# Fitting a nanobody to a short-chain dehydrogenase/reductase

The target, a short-chain dehydrogenase/reductase (SDR) from Cyanophyceae, or possibly one domain of it: MNNKVAVVVGATWGIGAAVARKLAQTGTKLVLVARNSTQLQTLAKELETTEVLPVSTDITDPQQVDSLIQKTSDYLGQIDILINAAGAGILKQWNKMEINIQPESHLFF

The starting nanobody: EVQLVESGGGLVQTGDSLRLSCAASGSILSIYPSAWFRQAPGKQRELVARVFRDGETNYADFAKVRFTISRDTAKQTVYLQMSSLRPEDTAVYYCAVPGPLEDYWGQGTQVTVSS

Co-folded model of the target and the binder:
Amino acid sequence: MNNKVAVVVGATWGIGAAVARKLAQTGTKLVLVARNSTQLQTLAKELETTEVLPVSTDITDPQQVDSLIQKTSDYLGQIDILINAAGAGILKQWNKMEINIQPESHLFF
Amino acid sequence: EVQLVESGGGLVQTGDSLRLSCAASGSILSIYPSAWFRQAPGKQRELVARVFRDGETNYADFAKVRFTISRDTAKQTVYLQMSSLRPEDTAVYYCAVPGPLEDYWGQGTQVTVSS
Repeated sequence: MNNKVAVVVGATWGIGAAVARKLAQTGTKLVLVARNSTQLQTLAKELETTEVLPVSTDITDPQQVDSLIQKTSDYLGQIDILINAAGAGILKQWNKMEINIQPESHLFF
Repeated sequence: EVQLVESGGGLVQTGDSLRLSCAASGSILSIYPSAWFRQAPGKQRELVARVFRDGETNYADFAKVRFTISRDTAKQTVYLQMSSLRPEDTAVYYCAVPGPLEDYWGQGTQVTVSS
């Protein structure tokens, strides 16, 4: 059984959505992150074969990133994979999410 | 709208058992993970236990031995069975379900354990 938890930032567009679909097929639990909550909920319903949490987050807002990290920890436990498909990232805020994340698990698009 | 209603709290003595219930509206416990949290006076709210959508469970260290979370999807209810209660378990207990913006919380149920 695959108990990994992946956070996919930029999940409602292009490569982010494609990666989320692939990870769902492997039984990976997902946190889908984008600003548009309606698009997130639509994708989450599509991927209901695995546990999927849509979380509307403005990643430029440090408080919202902290809330995202706390919600993920509270409901799904550890973060194993971080995929940033939203473009140039805010790496300082993402360092709080790197407990037990392998170096090759950080993807930027 | 999402509604969560906790019940089953009360005043008990050290060593007693207590079962908390959280009734959820609609079918939300079939779709989302859920959790019990507690908040003691003057302390931060802390996770007690969670149940994933697939039925797997996970516990905070202090709860692993003495507490059991369970879910009845037919009744849309999540339970927290607490045994061997101690005065430090005194807190307001909340059930919660994650939302896309804010989480959904019940109003809480008070558990008081006298020494």

Numbering runs sequentially along each chain, without an antibody scheme. The structures and binding effects are computed, so treat them as plausible estimates that no experiment has checked.

The site spans a target helix bearing Lys71, Asp74 and Tyr75, a strand running through Leu53 to Ser56, and a loop around Glu51. The nanobody's CDR3 meets the strand and helix, while CDR2 reaches the loop and the helix's end. Its Pro33, Ala35 and Pro98 gather around target Tyr75.

## 1. What does Pro100Ile do in CDR3?

It brings a predicted gain. Proline offers a backbone hydrogen bond to target Ser56. Isoleucine keeps it and also rests against target Ser37, Leu40, Gln41, Pro54 and Val55, so its branched hydrocarbon probably covers surface that proline leaves open. This mutant becomes the best design so far.

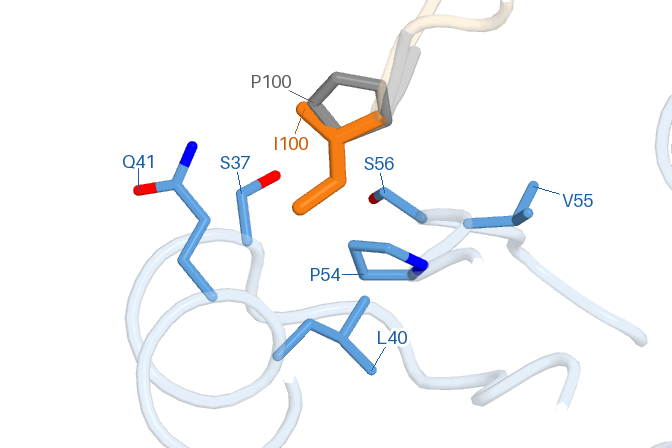
Pro100Ile, with the old side chain gray, the new one orange, and target Ser37, Leu40, Gln41 and Pro54 to Ser56 blue. Dashes in these pictures mark polar contacts in a single prediction; the description keeps to bonds found in a majority of the models.

## 2. How do Ala35Gly, Gly99Glu, Leu101Pro and Asp103Glu fare together?

The predicted loss is large. The original residues touch target Tyr75, Lys71 and Ser56, but the mutant cannot be placed reliably on the target. No individual mutation can be blamed.

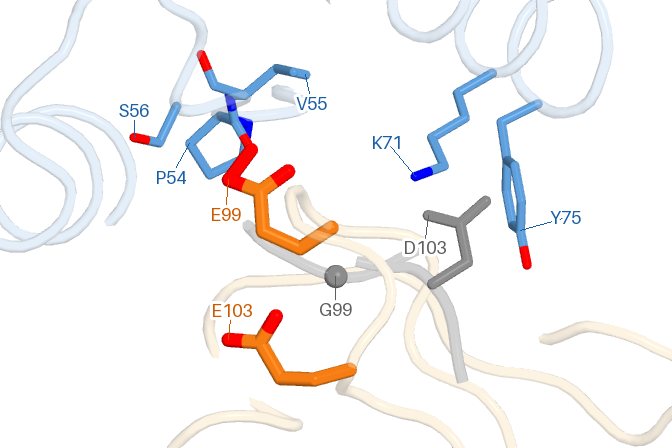
Gly99Glu and Asp103Glu near target Ser56, Lys71 and Tyr75.

## 3. What about Gly99Ile alone?

It causes a large predicted loss. This CDR3 glycine hydrogen-bonds through its backbone to target Lys71, and with isoleucine no dependable complex emerges. The loop may need glycine's small size or unusual backbone freedom.

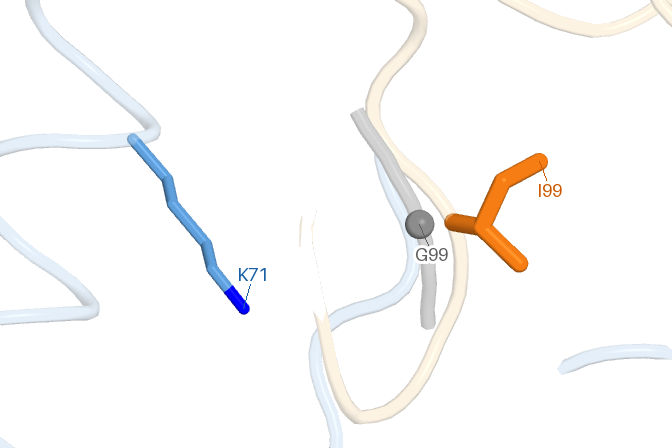
Gly99Ile beside target Lys71.

## 4. What happens next door with Pro98Ile?

A predicted loss follows. Proline lies against target Leu53 and Tyr75, whereas isoleucine meets Asp74 and Tyr75, and the nanobody shifts. Its Arg50 gains a salt bridge to target Asp74, but its Pro33, Ala35 and Phe37 lose packing. The compact proline ring seems to help seat this whole face.

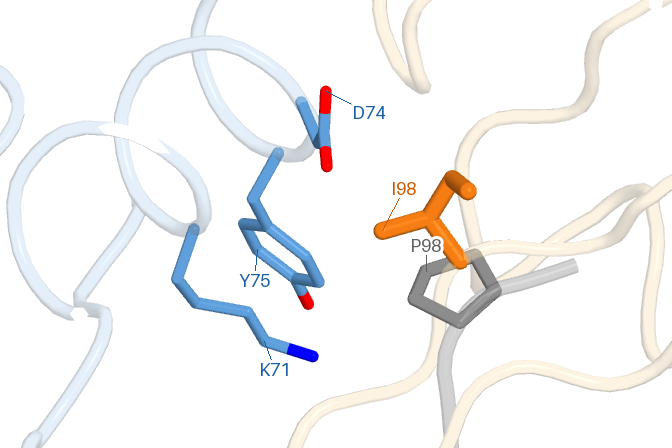
Pro98Ile with target Lys71, Asp74 and Tyr75, the old binder overlaid on the new pose.

## 5. How does Asp103Tyr change things?

Here we get a large predicted loss. The CDR3 aspartate forms a salt bridge with target Lys71 and touches Tyr75, while the mutant's placement is uncertain. Removing the negative charge facing that lysine is a likely cause, though bulk may matter too.

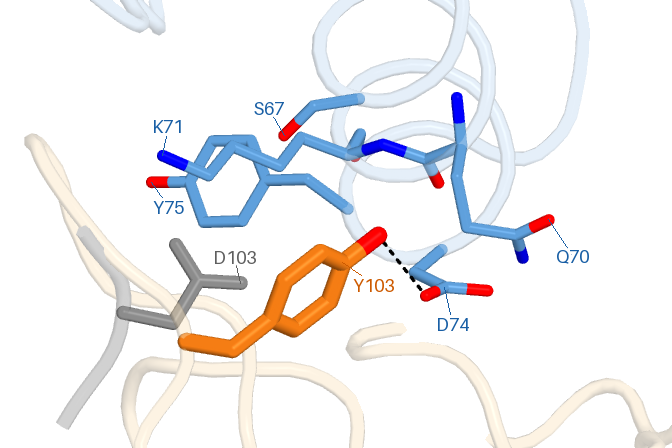
Asp103Tyr near target Gln70, Lys71, Asp74 and Tyr75.

## 6. What comes of combining Pro33Glu, Ala96Phe, Ile100Tyr and Leu101Asn?

The combination suffers a large predicted loss. Beforehand, binder Pro33 touches target Leu53 and Tyr75, binder Ala96 grazes that tyrosine, and binder Ile100 and Leu101 meet the target strand. Afterward there is no trustworthy arrangement in which to separate the effects.

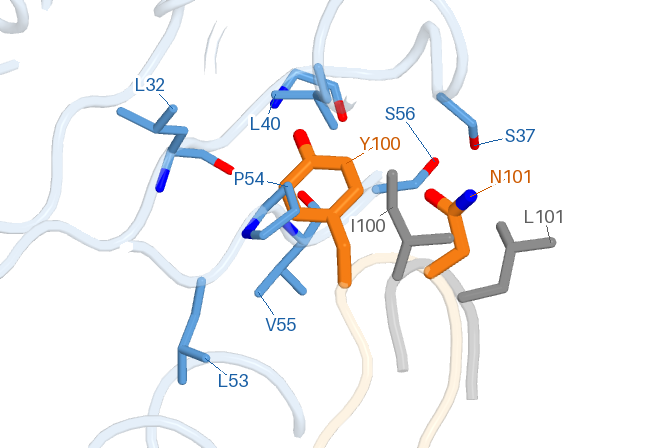
Ile100Tyr and Leu101Asn overlaid on the earlier pose, near target Ser37, Leu40, Pro54 and Ser56.

## 7. What does Ala35Trp do in the framework?

It produces a large predicted loss. Alanine's methyl group sits against target Tyr75, and the tryptophan mutant finds no convincing fit. Presumably the space is too tight for an indole ring.

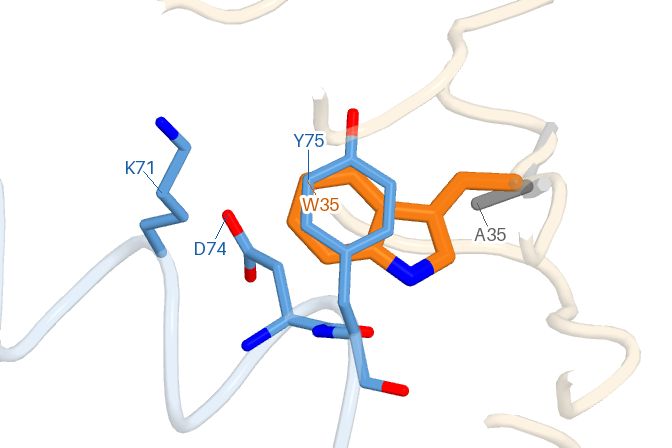
Ala35Trp overlaid on the earlier pose, with target Lys71, Asp74 and Tyr75.

## 8. Where do Arg50Gly, Arg53Ser, Pro98Leu and Asp103Ser lead?

They lead to a large predicted loss. The arginines hydrogen-bond to the target backbone, binder Arg50 at Ser73 and Asp74, and binder Arg53 at Glu48 and Thr50. These side chains disappear along with the proline facing target Tyr75 and the charge facing target Lys71. The resulting complex is too uncertain to show which matters most.

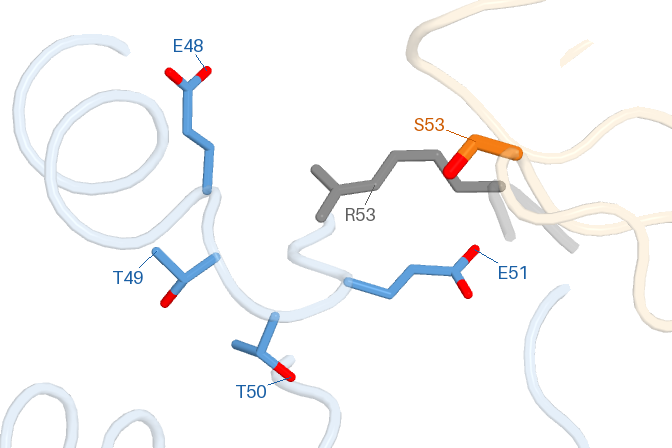
Arg53Ser overlaid on the earlier pose, beside target Glu48 to Glu51.

## 9. How does CDR2 respond to Phe52Met?

The predicted gain is large. Phenylalanine touches target Leu76, while methionine reaches both Leu76 and Lys29. Binder Asp54 and Glu56 also form salt bridges with that lysine. A flexible chain may settle here more easily than a rigid ring. Met52 joins Ile100 in the best design so far.

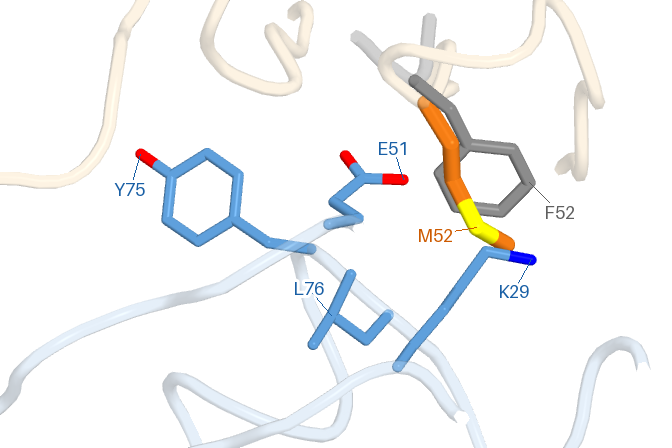
Phe52Met among target Lys29, Glu51, Tyr75 and Leu76.

## 10. What follows from Arg53Lys?

Predicted binding is essentially unchanged. Lysine keeps the hydrogen bonds to target Glu48, Thr50 and Glu51, suggesting that either long cation suits this acidic loop. Binder Asp54 loses its salt bridge to target Lys29 at no evident cost. Arginine stays for now.

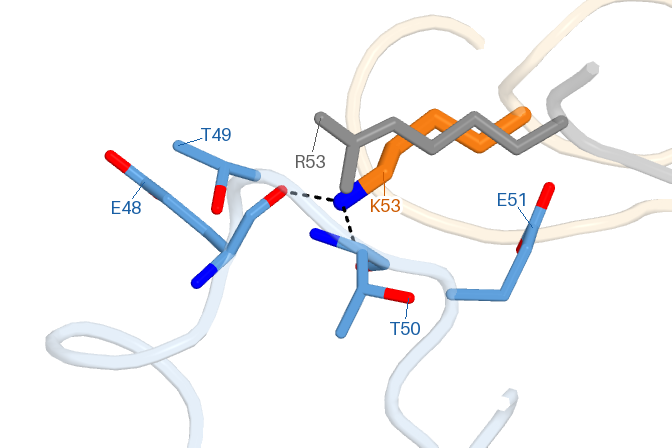
Arg53Lys beside target Glu48 to Glu51.

## 11. What if CDR3 takes Pro98Tyr, Gly99Phe, Ile100Val and Asp103Asn?

The result is a large predicted loss. The old residues engage the target strand, Lys71 and Tyr75, but the new loop yields no reliable docking. Replacing binder Gly99 or Asp103 could be enough, judging from earlier mutants, though neither is isolated here.

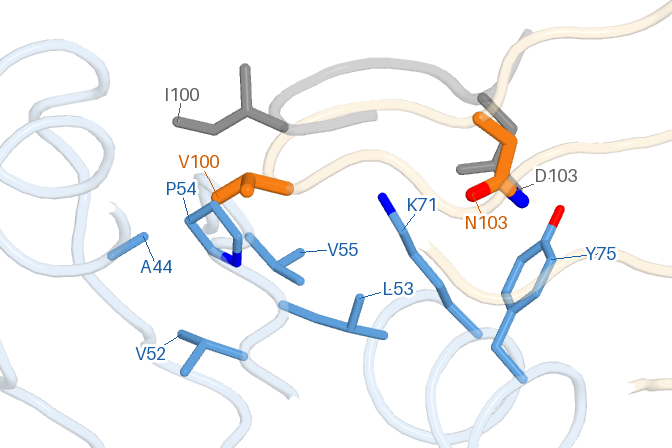
Ile100Val and Asp103Asn overlaid on the earlier pose, near target Pro54, Lys71 and Tyr75.

## 12. How does Gly99Ser fare?

It gives a large predicted loss. The backbone hydrogen bond to target Lys71 survives, and some CDR2 contacts rearrange, which hardly explains so big an effect. Since both serine and isoleucine are costly, the loop probably adopts a shape that favors glycine.

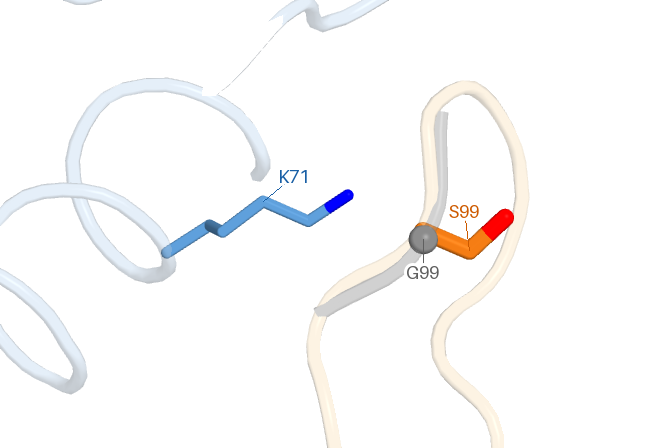
Gly99Ser next to target Lys71.

## 13. What does Ala96Asp do at the base of CDR3?

We see a predicted loss. Alanine only brushes target Tyr75, whereas aspartate hydrogen-bonds to it and forms a salt bridge with target Lys71. However, the nanobody moves, and its Met52 leaves target Lys29 and Leu76. The attractive local contacts apparently fail to repay what is lost elsewhere.

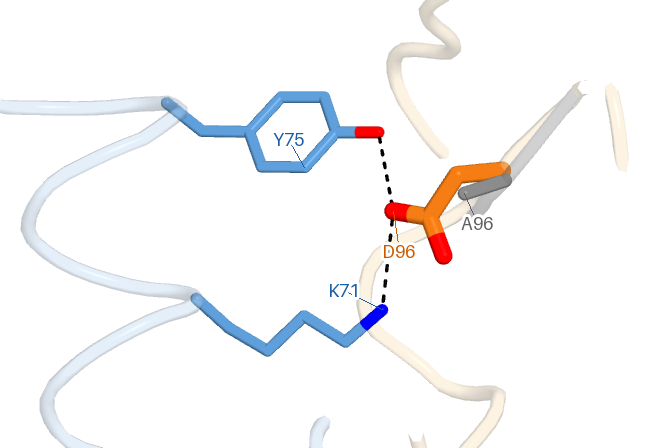
Ala96Asp with target Lys71 and Tyr75, the old binder overlaid on the new pose.

## 14. What about Ile100Tyr by itself?

This mutant shows a predicted loss. Tyrosine retains the backbone bond to target Ser56 and the packing against Gln41 and Pro54, but gives up target Ser37 and Leu40. A flat ring seems to match this patch less well than isoleucine does.

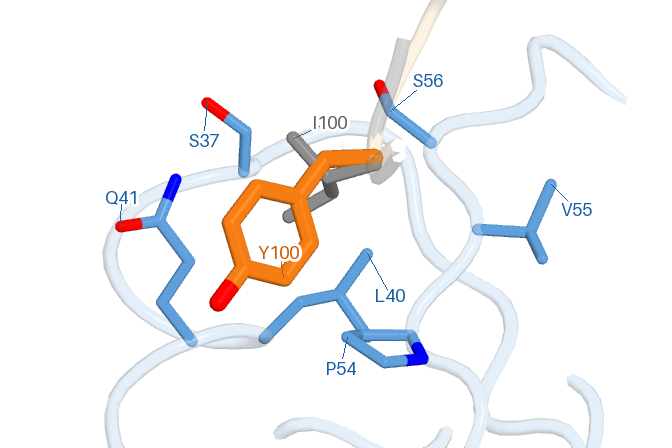
Ile100Tyr near target Ser37, Leu40, Gln41, Pro54 and Ser56.

## 15. How do Met52Leu, Arg53Lys, Asp54Ser and Leu101Asn add up?

Together they give a predicted gain. Leucine keeps contact with target Lys29 and trades Leu76 for Glu51, while lysine preserves the hydrogen bonds to the target loop. Serine gives up aspartate's salt bridge to target Lys29 but hydrogen-bonds to target Glu51, where like charges previously sat close together. Binder position 101 remains at the interface's fringe.

Relief of that repulsion is a plausible explanation, but no mutant tests it alone. All four mutations enter the best design so far.

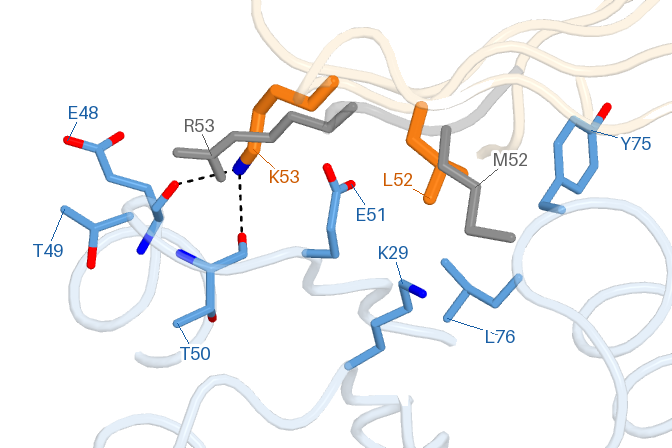
Arg53Lys and Met52Leu with target Lys29, Glu48, Thr50, Glu51 and Leu76.

## 16. What is the effect of Glu56Asp?

The prediction stays about level. The shorter CDR2 side chain loses the salt bridge to target Lys29 and finds no lasting partner, so that bridge probably contributes little. Glutamate is retained.

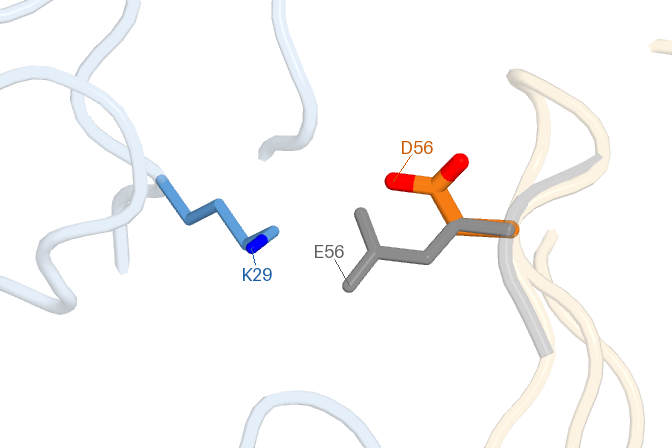
Glu56Asp with target Lys29.

## 17. What happens with Val97Pro?

A large predicted loss results. Both residues scarcely reach target Tyr75, so direct contact offers no explanation. Proline restricts the backbone and removes an amide hydrogen, which may distort CDR3. Binder Arg50 also changes hydrogen-bond partners, but it does so harmlessly with Glu56Asp.

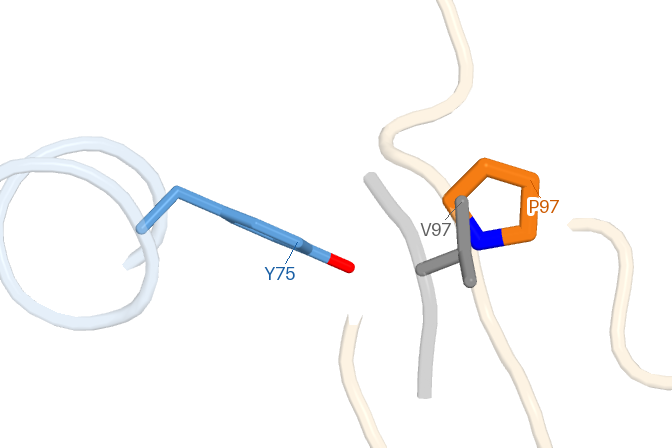
Val97Pro near target Tyr75.

## 18. How does Asp103Phe turn out?

It incurs a large predicted loss. Phenylalanine lies against target Lys71 and Tyr75 but cannot replace aspartate's salt bridge to the lysine. As with tyrosine here, an aromatic ring appears to be a poor substitute for a small acid.

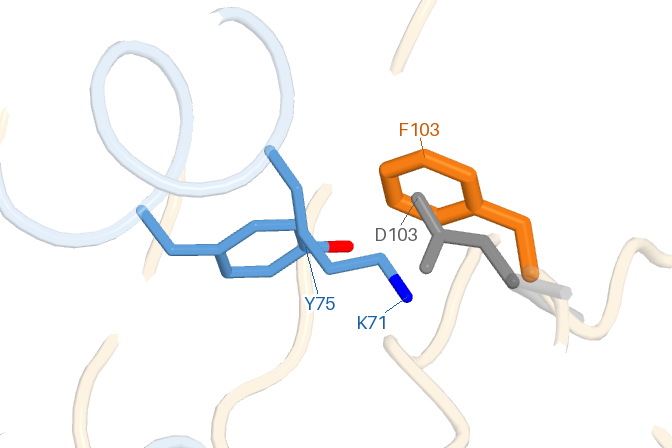
Asp103Phe beside target Lys71 and Tyr75.

## 19. What does Pro33Trp do in CDR1?

The answer is a large predicted loss. Proline touches target Leu53 and Tyr75, while tryptophan spreads across target Glu51, Val52, Leu53 and Leu76. Both this position and binder Phe37 lose target Tyr75, suggesting that a close fit around the tyrosine outweighs a wider reach.

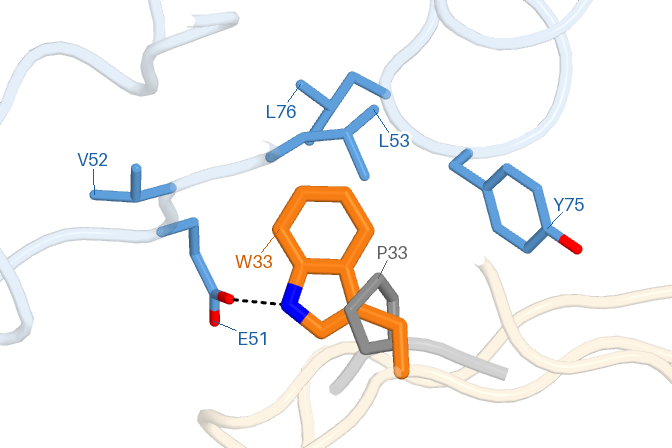
Pro33Trp among target Glu51, Val52, Leu53, Tyr75 and Leu76.

## What does this target want from a binder?

The best design overall is mutant 15, carrying Phe52Leu, Arg53Lys, Asp54Ser, Pro100Ile and Leu101Asn. It shows a large predicted gain over the start, with a confidently modelled interface.

Its sequence: EVQLVESGGGLVQTGDSLRLSCAASGSILSIYPSAWFRQAPGKQRELVARVLKSGETNYADFAKVRFTISRDTAKQTVYLQMSSLRPEDTAVYYCAVPGINEDYWGQGTQVTVSS

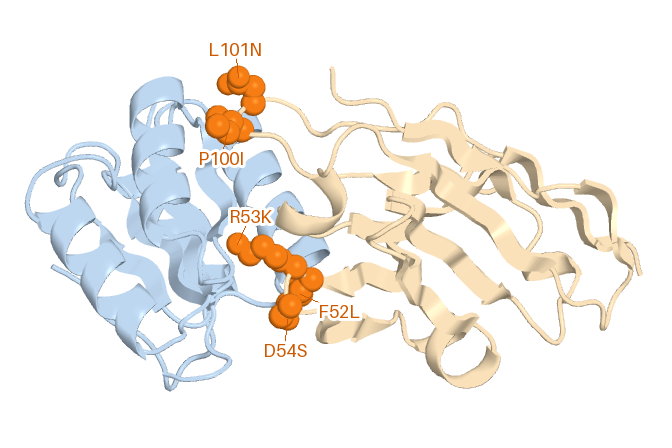
The final complex, with the target pale blue, the binder pale orange and side chains that differ from the start as orange spheres.

The predictions favor compact binder residues around target Tyr75: Pro33, Ala35 and Pro98, with Phe37 and Arg50 alongside on the same helix. In CDR3 they favor glycine at 99, isoleucine at 100 against the target's Leu40 patch, and aspartate at 103 opposite target Lys71.

In CDR2 they favor a nonaromatic hydrophobic residue at 52 and lysine or arginine at 53 for the acidic loop. A neutral hydrogen-bonding residue at 54 may suit target Glu51, though that evidence comes from combined mutations. Salt bridges to target Lys29 look dispensable.

The predictions argue against added bulk around target Tyr75, aromatic rings at binder positions 100 and 103, aspartate at 96, proline at 97 and replacing Gly99. Added contacts seem to help only when the existing fit survives.